Mutations in a minibinder against a carbohydrate deacetylase

The binder covered a broad surface of a mammalian carbohydrate deacetylase: a largely hydrophobic strand near the N-terminus, the helices and loops around it, and several arginines. Everything said here about binding, contacts and outcomes alike, came from computed structures and not from measurement.

Target sequence: MARPRVRLVITADDFGYCPRRDEGIVEAFLAGAVTSASLLVNGAAAESAAELARRHQIPTGLHANLSEGRPVGPARRGTSSLLSPEGFFLGKMGFREAVAAGDVALSQVREELEAQLSRFQELLGRNPTHVDGHQHVHVLPGVCQVFAEALQAHGVRFTRLPLERGIGGCTWLEAPARAFACAVAHDASAAVGPFSRRGLRYPQVDRCLRGPEHLWPAHVGSPCVGGSGPGPGRYTHRPLLDSGADGPPRLPQCASGWGLR

Starting binder, 91 residues: ESLEEILEEAVDPSPSSGNQVILIPPEVLSREDVPVLLLMQDIILRNNRAMSMEELAEEVRKEVKDPEEAERVIKRLKKILTFPFVVSRAS

The two are predicted to dock like this:
Amino acid sequence: MARPRVRLVITADDFGYCPRRDEGIVEAFLAGAVTSASLLVNGAAAESAAELARRHQIPTGLHANLSEGRPVGPARRGTSSLLSPEGFFLGKMGFREAVAAGDVALSQVREELEAQLSRFQELLGRNPTHVDGHQHVHVLPGVCQVFAEALQAHGVRFTRLPLERGIGGCTWLEAPARAFACAVAHDASAAVGPFSRRGLRYPQVDRCLRGPEHLWPAHVGSPCVGGSGPGPGRYTHRPLLDSGADGPPRLPQCASGWGLR
Amino acid sequence: ESLEEILEEAVDPSPSSGNQVILIPPEVLSREDVPVLLLMQDIILRNNRAMSMEELAEEVRKEVKDPEEAERVIKRLKKILTFPFVVSRAS
């Protein structure tokens, strides 16, 4: 009776990706399996998803997207550092590689974030209560500062910080997924300063309590800067030319997980 | 209760807010995941604390009588709770 209850926030990401996924998210919300959604305002089904969120009163934040699909803002093929020659965002790994290479203009990132915040307001009639980044682009170096500045300017106080201290020891994750999570955690550690300076708040995140460091961290939010771990940037030092066999990013496709059975 | 109020409590380190857990499912959820997520929520809420994947697995094995079904549920939880799926501890 006197002990406070644990609060659960279970967010379905990628709301607005496609109608089949969106219907599944609504079904899961109505069943109590998820408690909120994060909307892709550049998703193919963004308008119908926003209507569903209003109809069912689904708590909804913005899933800011700089890596997949098309921009919302004025970015144009041939002049935007955010886009492939075909006019699509660079993809999960392509965007990360471009940021690491210094090929992404941060003013163009800010312009696109502003456009996505405005689009969210158009679709739902209010600012989002929280913003997170599709594929965690919001914690990338440089991008994280622009992201924090944009959220502060719009009065958005909540985000996600994907800093998981024990993730490198989660052997139940496949090696590519574990490597990506480690790279994201490294980026997230460096984003703590920019986020804190702009008054952003974020929940504690820890998926694996029994990794190589089975002890609780002495201080949450301490940066994991690269003294004894893998060197900074080794994950992202691969030249774009070495990965040039990867084609341009493709439009998002509907995952079959919530489709007809 | 508004999402902002929930987030204030979920990220509030105050002792009065208690333990706070935030879980973010993967983008490829399926209809078959609904019972798995409801079981997970029940386990976490009954234990009233953040739980590791290993702790969740132990409770699933206690709850699900058929060992083969328990292992299928655990395997699915591990897949669902990939990043950005996290069980968070209040600090």
């Amino acid at each position: 009776m006197a002990r406070p209850r644990v609060r659960l926030v279970i967010t379905a990401d990628d709301f607005g990706y496609c109608p089949r996924r969106d219907e599944g998210i609504v079904e899961a919300f109505l069943a109590g399996a998820v408690t909120s959604a994060s909307l892709l305002v550049n998703g193919a089904a963004a308008e119908s998803a926003a209507e569903l969120a209003r109809r069912h009163q689904i708590p909804t934040g913005l899933h800011a997207n700089l890596s997949e699909g098309r921009p919302v803002g004025p970015a144009r093929r041939g002049t935007s550092s955010l886009l492939s020659p075909e006019g699509f965002f660079l993809g999960k790994m392509g965007f990360r590689e471009a940021v690491a290479a210094g090929d992404v203009a941060l003013s163009q990132v800010r312009e696109e974030l502003e456009a996505q915040l405005s689009r969210f307001q158009e679709l739902l009639g209010r600012n989002p209560t929280h913003v997170d980044g599709h594929q965690h682009v919001h914690v990338l170096p440089g991008v994280c500062q622009v992201f924090a500045e944009a959220l502060q300017a719009h009065g958005v106080r909540f985000t996600r910080l994907p800093l998981e201290r024990g993730i490198g020891g989660c052997t139940w994750l496949e090696a590519p997924a574990r490597a990506f999570a480690c790279a994201v955690a490294h980026d997230a550690s460096a984003a703590v300063g920019p986020f804190s300076r702009r008054g952003l708040r974020y929940p504690q995140v820890d998926r694996c309590l029994r990794g190589p460091e089975h002890l609780w961290p002495a201080h949450v939010g301490s940066p994991c800067v690269g003294g004894s771990g893998p060197g900074p940037g080794r994950y992202t030092h691969r030249p774009l030319l070495d990965s040039g066999a990867d084609g341009p990013p493709r439009l998002p496709q509907c995952a079959s997980g919530w489709g007809l059975r | 209760e508004s999402l902002e109020e929930i987030l204030e409590e979920a990220v509030d380190p105050s002792p009065s807010s208690g333990n706070q857990v935030i879980l973010i499912p993967p983008e490829v959820l399926s209809r078959e995941d609904v019972p798995v997520l409801l079981l997970m929520q029940d386990i976490i809420l009954r234990n009233n604390r953040a739980m590791s994947m290993e702790e969740l697995a132990e409770e699933v094995r206690k709850e699900v009588k058929d060992p083969e079904e328990a292992e299928r549920v655990i395997k699915r939880l591990k897949k669902i709770l990939t990043f950005p799926f996290v069980v968070s501890r209040a600090s």

In the starting design, glutamates in the binder's first helix paired with target Arg7, Arg157 and Arg201. Its second helix lay against target Leu8 and Ala33, and a later loop reached target His136 and Val184. Each mutant was made from and compared with the template, the best design up to that point.

D12E/R31K ranked level with the starting design and was not kept. The longer binder Glu12 gained a salt bridge to target Arg201, while Lys31 still touched target Glu27 but lost the arginine's salt bridge. The two changes may have cancelled.

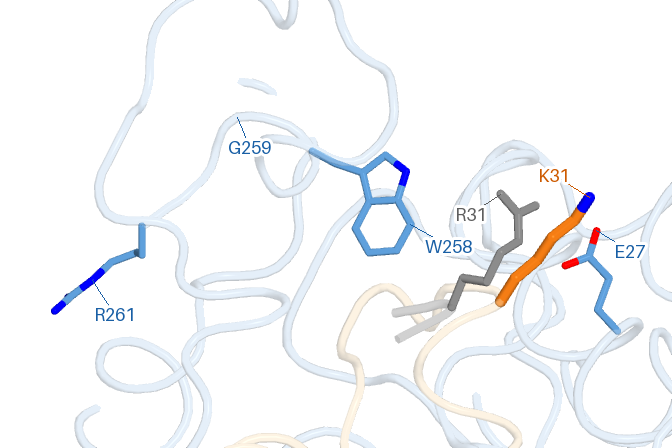
R31K is shown with the old side chain gray, the new one orange, and target residues, including Glu27 and Trp258, blue. Only one of the repeated predictions is pictured each time, with dashes for its possible hydrogen bonds; the text follows the consensus of the predictions, so the two can differ.

L3Y/V86I made no appreciable difference to the prediction, and the template stood. Binder Tyr3 kept target Pro59 and exchanged His130 for Val9, Ser36 and Thr129, suggesting room for a ring. Binder Ile86 stayed against target Arg207 and added a backbone hydrogen bond with Asp206.

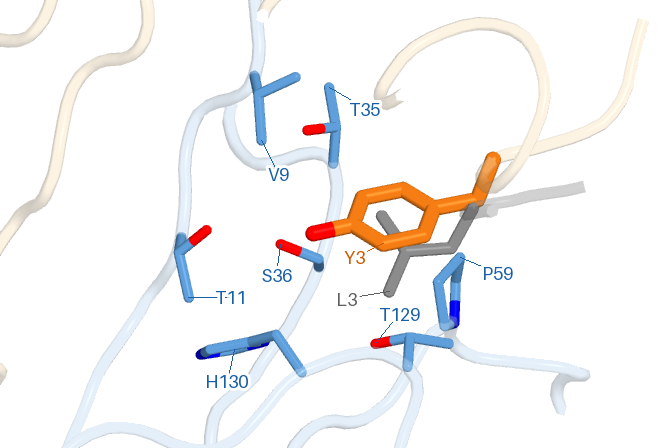
L3Y is shown with target Val9, Ser36, Pro59 and Thr129.

For V11S/S88A the predicted effect was neutral, and the mutant was set aside. Binder Ser11 traded the valine's contact with target Pro203 for one with Phe158, and hydrogen-bonded to the Tyr202 backbone. Binder position 88 only grazed the target in either form.

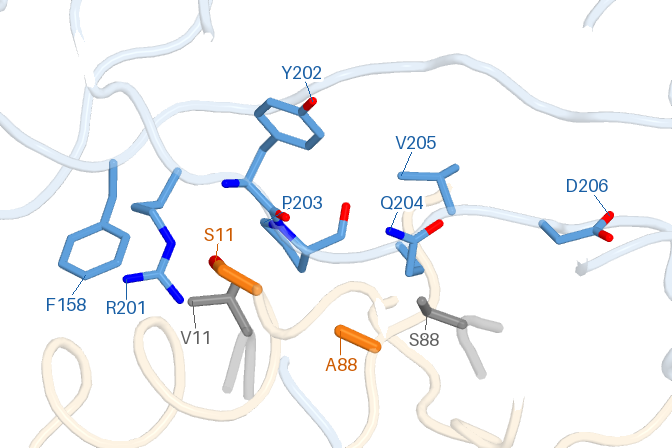
V11S/S88A is shown with target Phe158 and Arg201 through Asp206.

V11S/P84R came out ahead in the prediction and became the template. Binder Ser11 again bonded to target Tyr202, and Arg84 lay against target Leu209, where the proline had made no lasting contact. The binder shifted, bringing its Ile6 onto target Val9 and its Ala10 into a backbone hydrogen bond with target Gln204. The previous mutant hinted that P84R made the difference, but it was never tested alone.

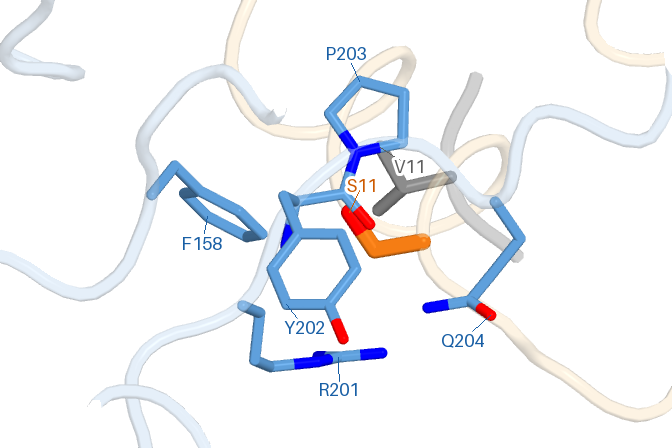
V11S is shown with target Phe158, Arg201 and Tyr202.

L3K/K79M was less likely to bind, by the model, and was dropped. Binder Leu3 had rested on target Val9 and Pro59, whereas lysine found no stable partner, and neighboring binder Glu4, Ile6 and Leu7 also lost contacts. Position 79 made no steady contact before or after. A charge probably suited the hydrophobic patch poorly, although the mutations were not separated.

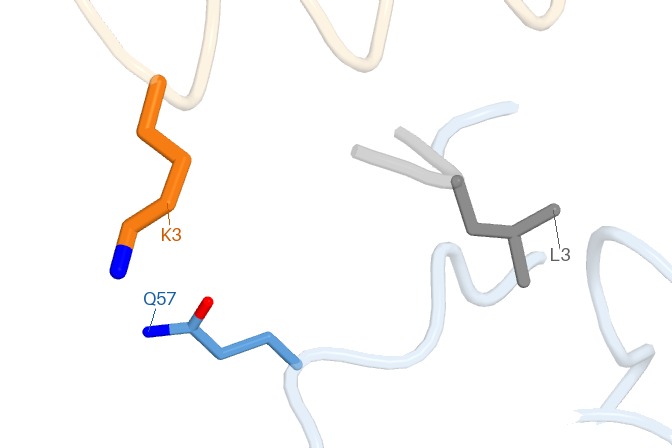
L3K is shown with target Gln57, the old binder overlaid on the new pose.

I44V ranked lower and was discarded. Both side chains, in the binder's second helix, only brushed target Val6 and Leu8. The pose moved, but the contacts did not explain the decline.

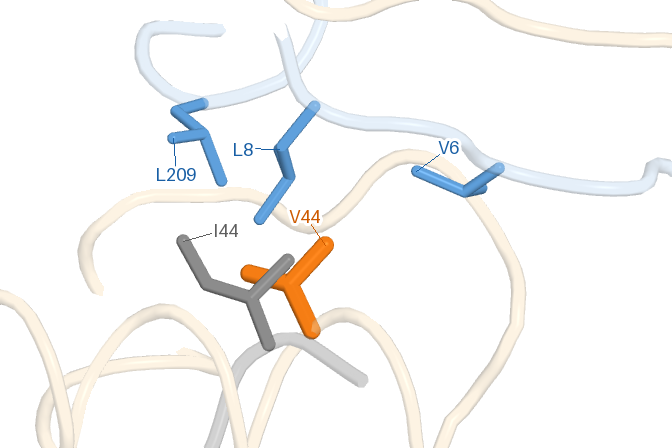
I44V is shown with target Val6, Leu8 and Leu209.

L29V ranked higher and joined V11S/P84R in the template. In the loop before the binder's second helix, leucine had scarcely reached target Val34, whereas valine settled against both Ala12 and Val34. The shorter, branched side chain may have fitted this nonpolar spot more closely. As the pose adjusted, binder Thr82 also met target Leu173.

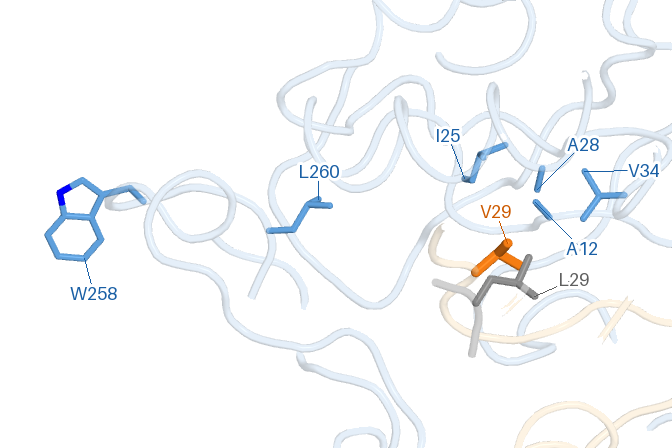
L29V is shown with target Ala12, Ile25, Ala28 and Val34.

V21A came out far behind in the prediction and was not kept. Valine and alanine, in the binder's first strand, both touched the target only lightly. However, the pose changed: binder Leu23 left target Pro203, and binder Asn19 and Asn48 lost hydrogen bonds to the target's N-terminal backbone, though new contacts formed nearby. Valine favors strand geometry and may have held this segment in place.

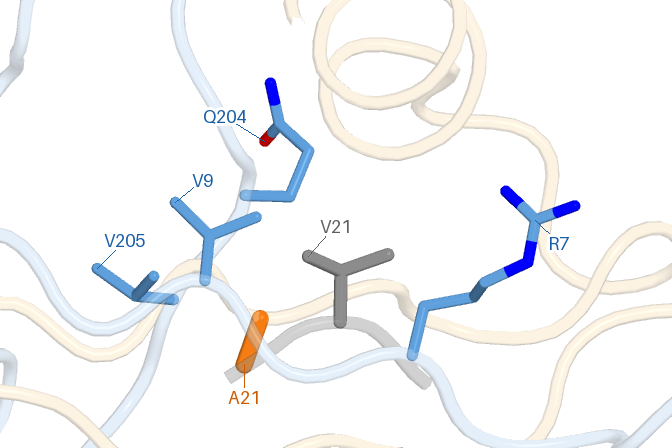
V21A is shown with target Arg7, Val9, Gln204 and Val205.

V28G/R31K was about as likely to bind as the template, by the model, and did not replace it. Binder Gly28 gave up the valine's packing against target Arg21, and Lys31 lost the salt bridges to target Glu23 and Glu27. These contacts appeared dispensable.

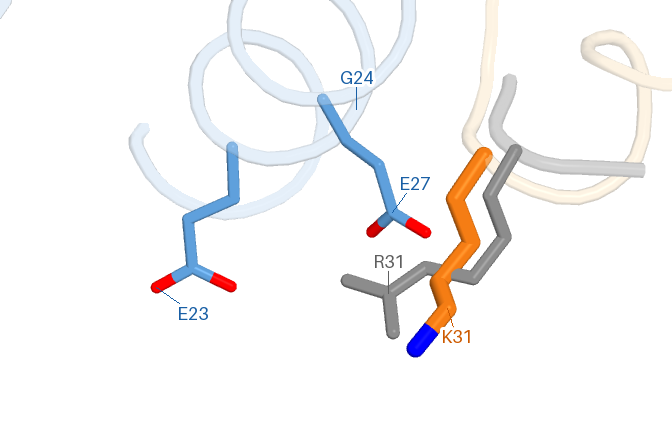
R31K is shown with target Glu23, Gly24 and Glu27.

The predicted effect of S11F/K78W was strongly negative, so the template stayed. Binder Phe11 lacked the serine's hydrogen bond to target Tyr202, and adjacent Ala10 lost its hold on target Pro203 and Gln204. Binder position 78 moved from target Trp172 to Gly211 and Pro212. Either bulky ring could have displaced the binder.

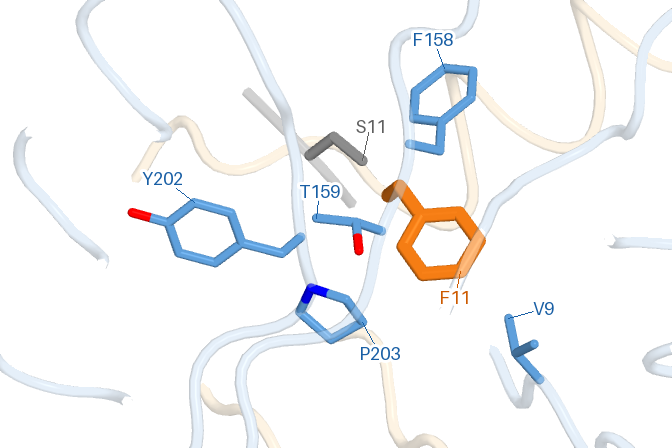
S11F is shown with target Phe158, Tyr202 and Pro203, the old binder overlaid on the new pose.

L3P fell behind in the prediction and was dropped. Binder Pro3 retained target Pro59 but lost Val9. Proline has little reach and no backbone NH, so it may have both covered the patch less well and altered the start of the helix. Leucine and tyrosine had each been able to span the two target residues.

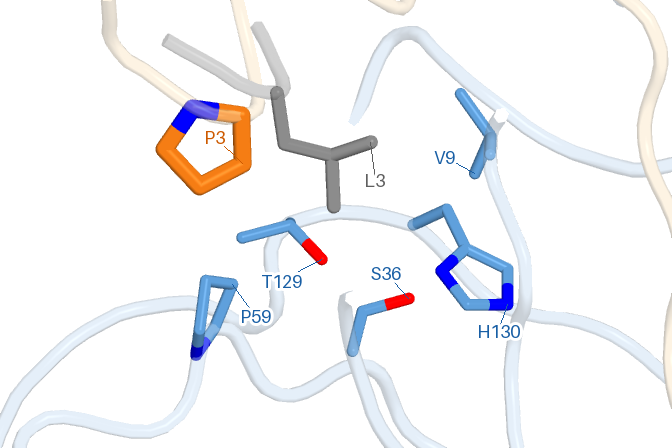
L3P is shown with target Val9, Pro59 and His130.

E1Y left the ranking essentially unchanged and was not adopted. The binder's terminal glutamate had formed salt bridges with target Arg5 and Arg7. Tyrosine instead lay against Arg7 and hydrogen-bonded to it, apparently an even exchange.

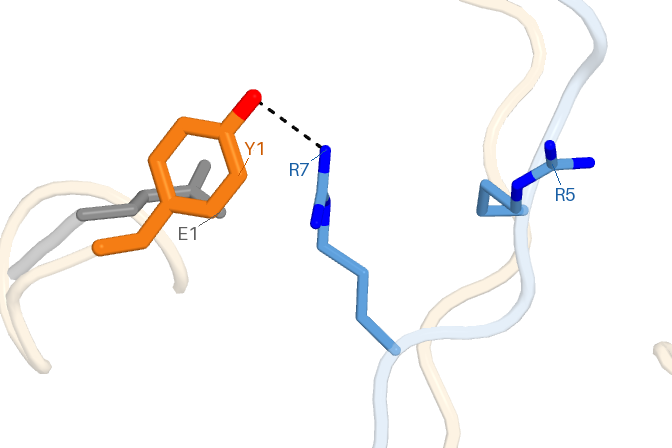
E1Y is shown with target Arg5 and Arg7.

With E4A/K79T the predicted effect was negative, and the template was retained. Binder Ala4 could not make the glutamate's salt bridge to target Arg157, while position 79 lost only a glancing contact with target Ala245. The missing charge pair was the likelier cause, though no mutant isolated it.

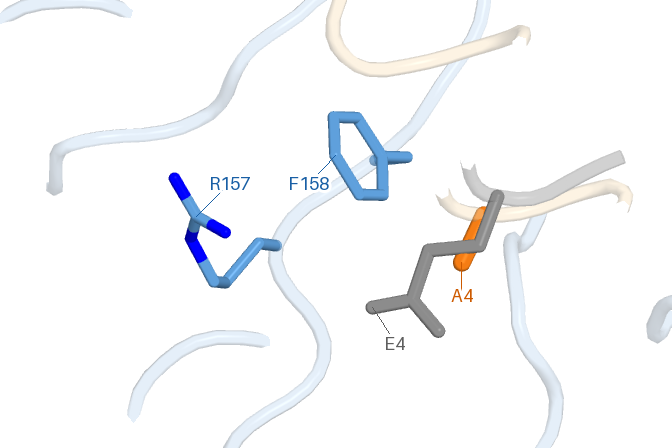
E4A is shown with target Arg157 and Phe158.

S52G/F83Y came out about even in the prediction and was not carried forward. Binder Phe83 had nestled among target His136, Phe180, Ala181 and Val184. Tyrosine lay instead against target Ala177 and Asp246, where a hydrogen bond to the Asp246 backbone perhaps made up for the lost packing. Binder position 52 remained peripheral.

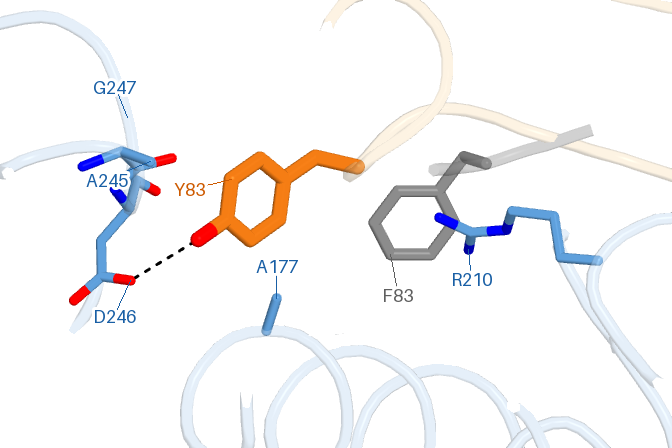
F83Y is shown with target Ala177 and Asp246, the old binder overlaid on the new pose.

A10V/A50G was, by the model, less likely to bind and was discarded. Binder Val10 preserved the contacts with target Pro203 and Gln204, while Gly50 lost the alanine's faint ones. Elsewhere, binder Ile6, Asn19 and Leu23 lost contacts. Added bulk in the helix or a more flexible loop could have been responsible.

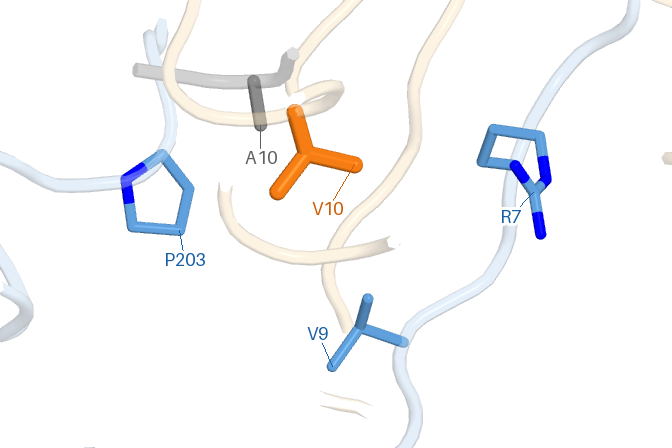
A10V is shown with target Arg7, Val9 and Pro203.

P13Q ranked lower than the template and was not kept. Binder Gln13 made firmer contact with target Gln204 than proline had, but the pose shifted and binder Asn19, Ile44 and Thr82 lost contacts. Proline's rigidity may have steadied the loop after the first helix.

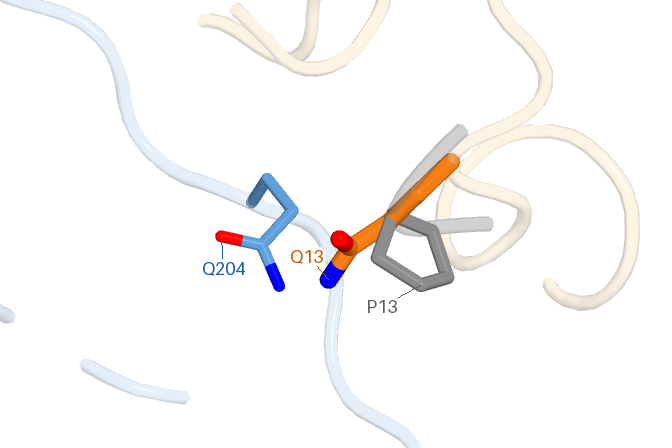
P13Q is shown with target Gln204.

The best design overall carried V11S/L29V/P84R. It ranked far higher than the start, and its interface was predicted with confidence.

Final binder: ESLEEILEEASDPSPSSGNQVILIPPEVVSREDVPVLLLMQDIILRNNRAMSMEELAEEVRKEVKDPEEAERVIKRLKKILTFRFVVSRAS

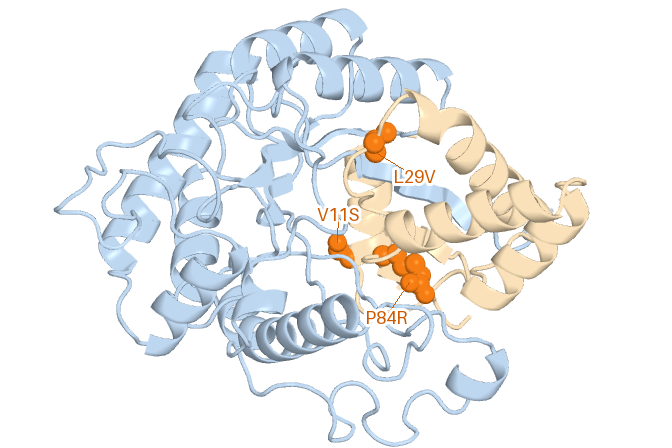
The final complex is shown with the target pale blue, the binder pale orange and the V11S/L29V/P84R side chains as orange spheres.

Taken together, the predictions favored a binder whose Gln20, Ile22 and Ile24 paired backbone to backbone with the target's N-terminal strand, with helices packed nearby. In the binder's first helix, they favored a sizeable hydrophobic residue at position 3 for target Val9 and Pro59, glutamates facing the arginines, notably at position 4, and small residues at 10 and 11 beside target Tyr202 and Pro203. Elsewhere they favored a compact valine at 29 against target Ala12 and Val34 and, in combination with Ser11, an arginine at 84 against target Leu209. Binder positions 1, 28 and 31 tolerated the changes tried, and 83 accepted either aromatic ring. The predictions disfavored shortening binder Val21 or Ile44, replacing Pro13 with glutamine, and placing proline at 3. With less certainty, because they came in double mutants, lysine at 3, loss of the charge at 4, and large rings at 11 or 78 were also changes to avoid.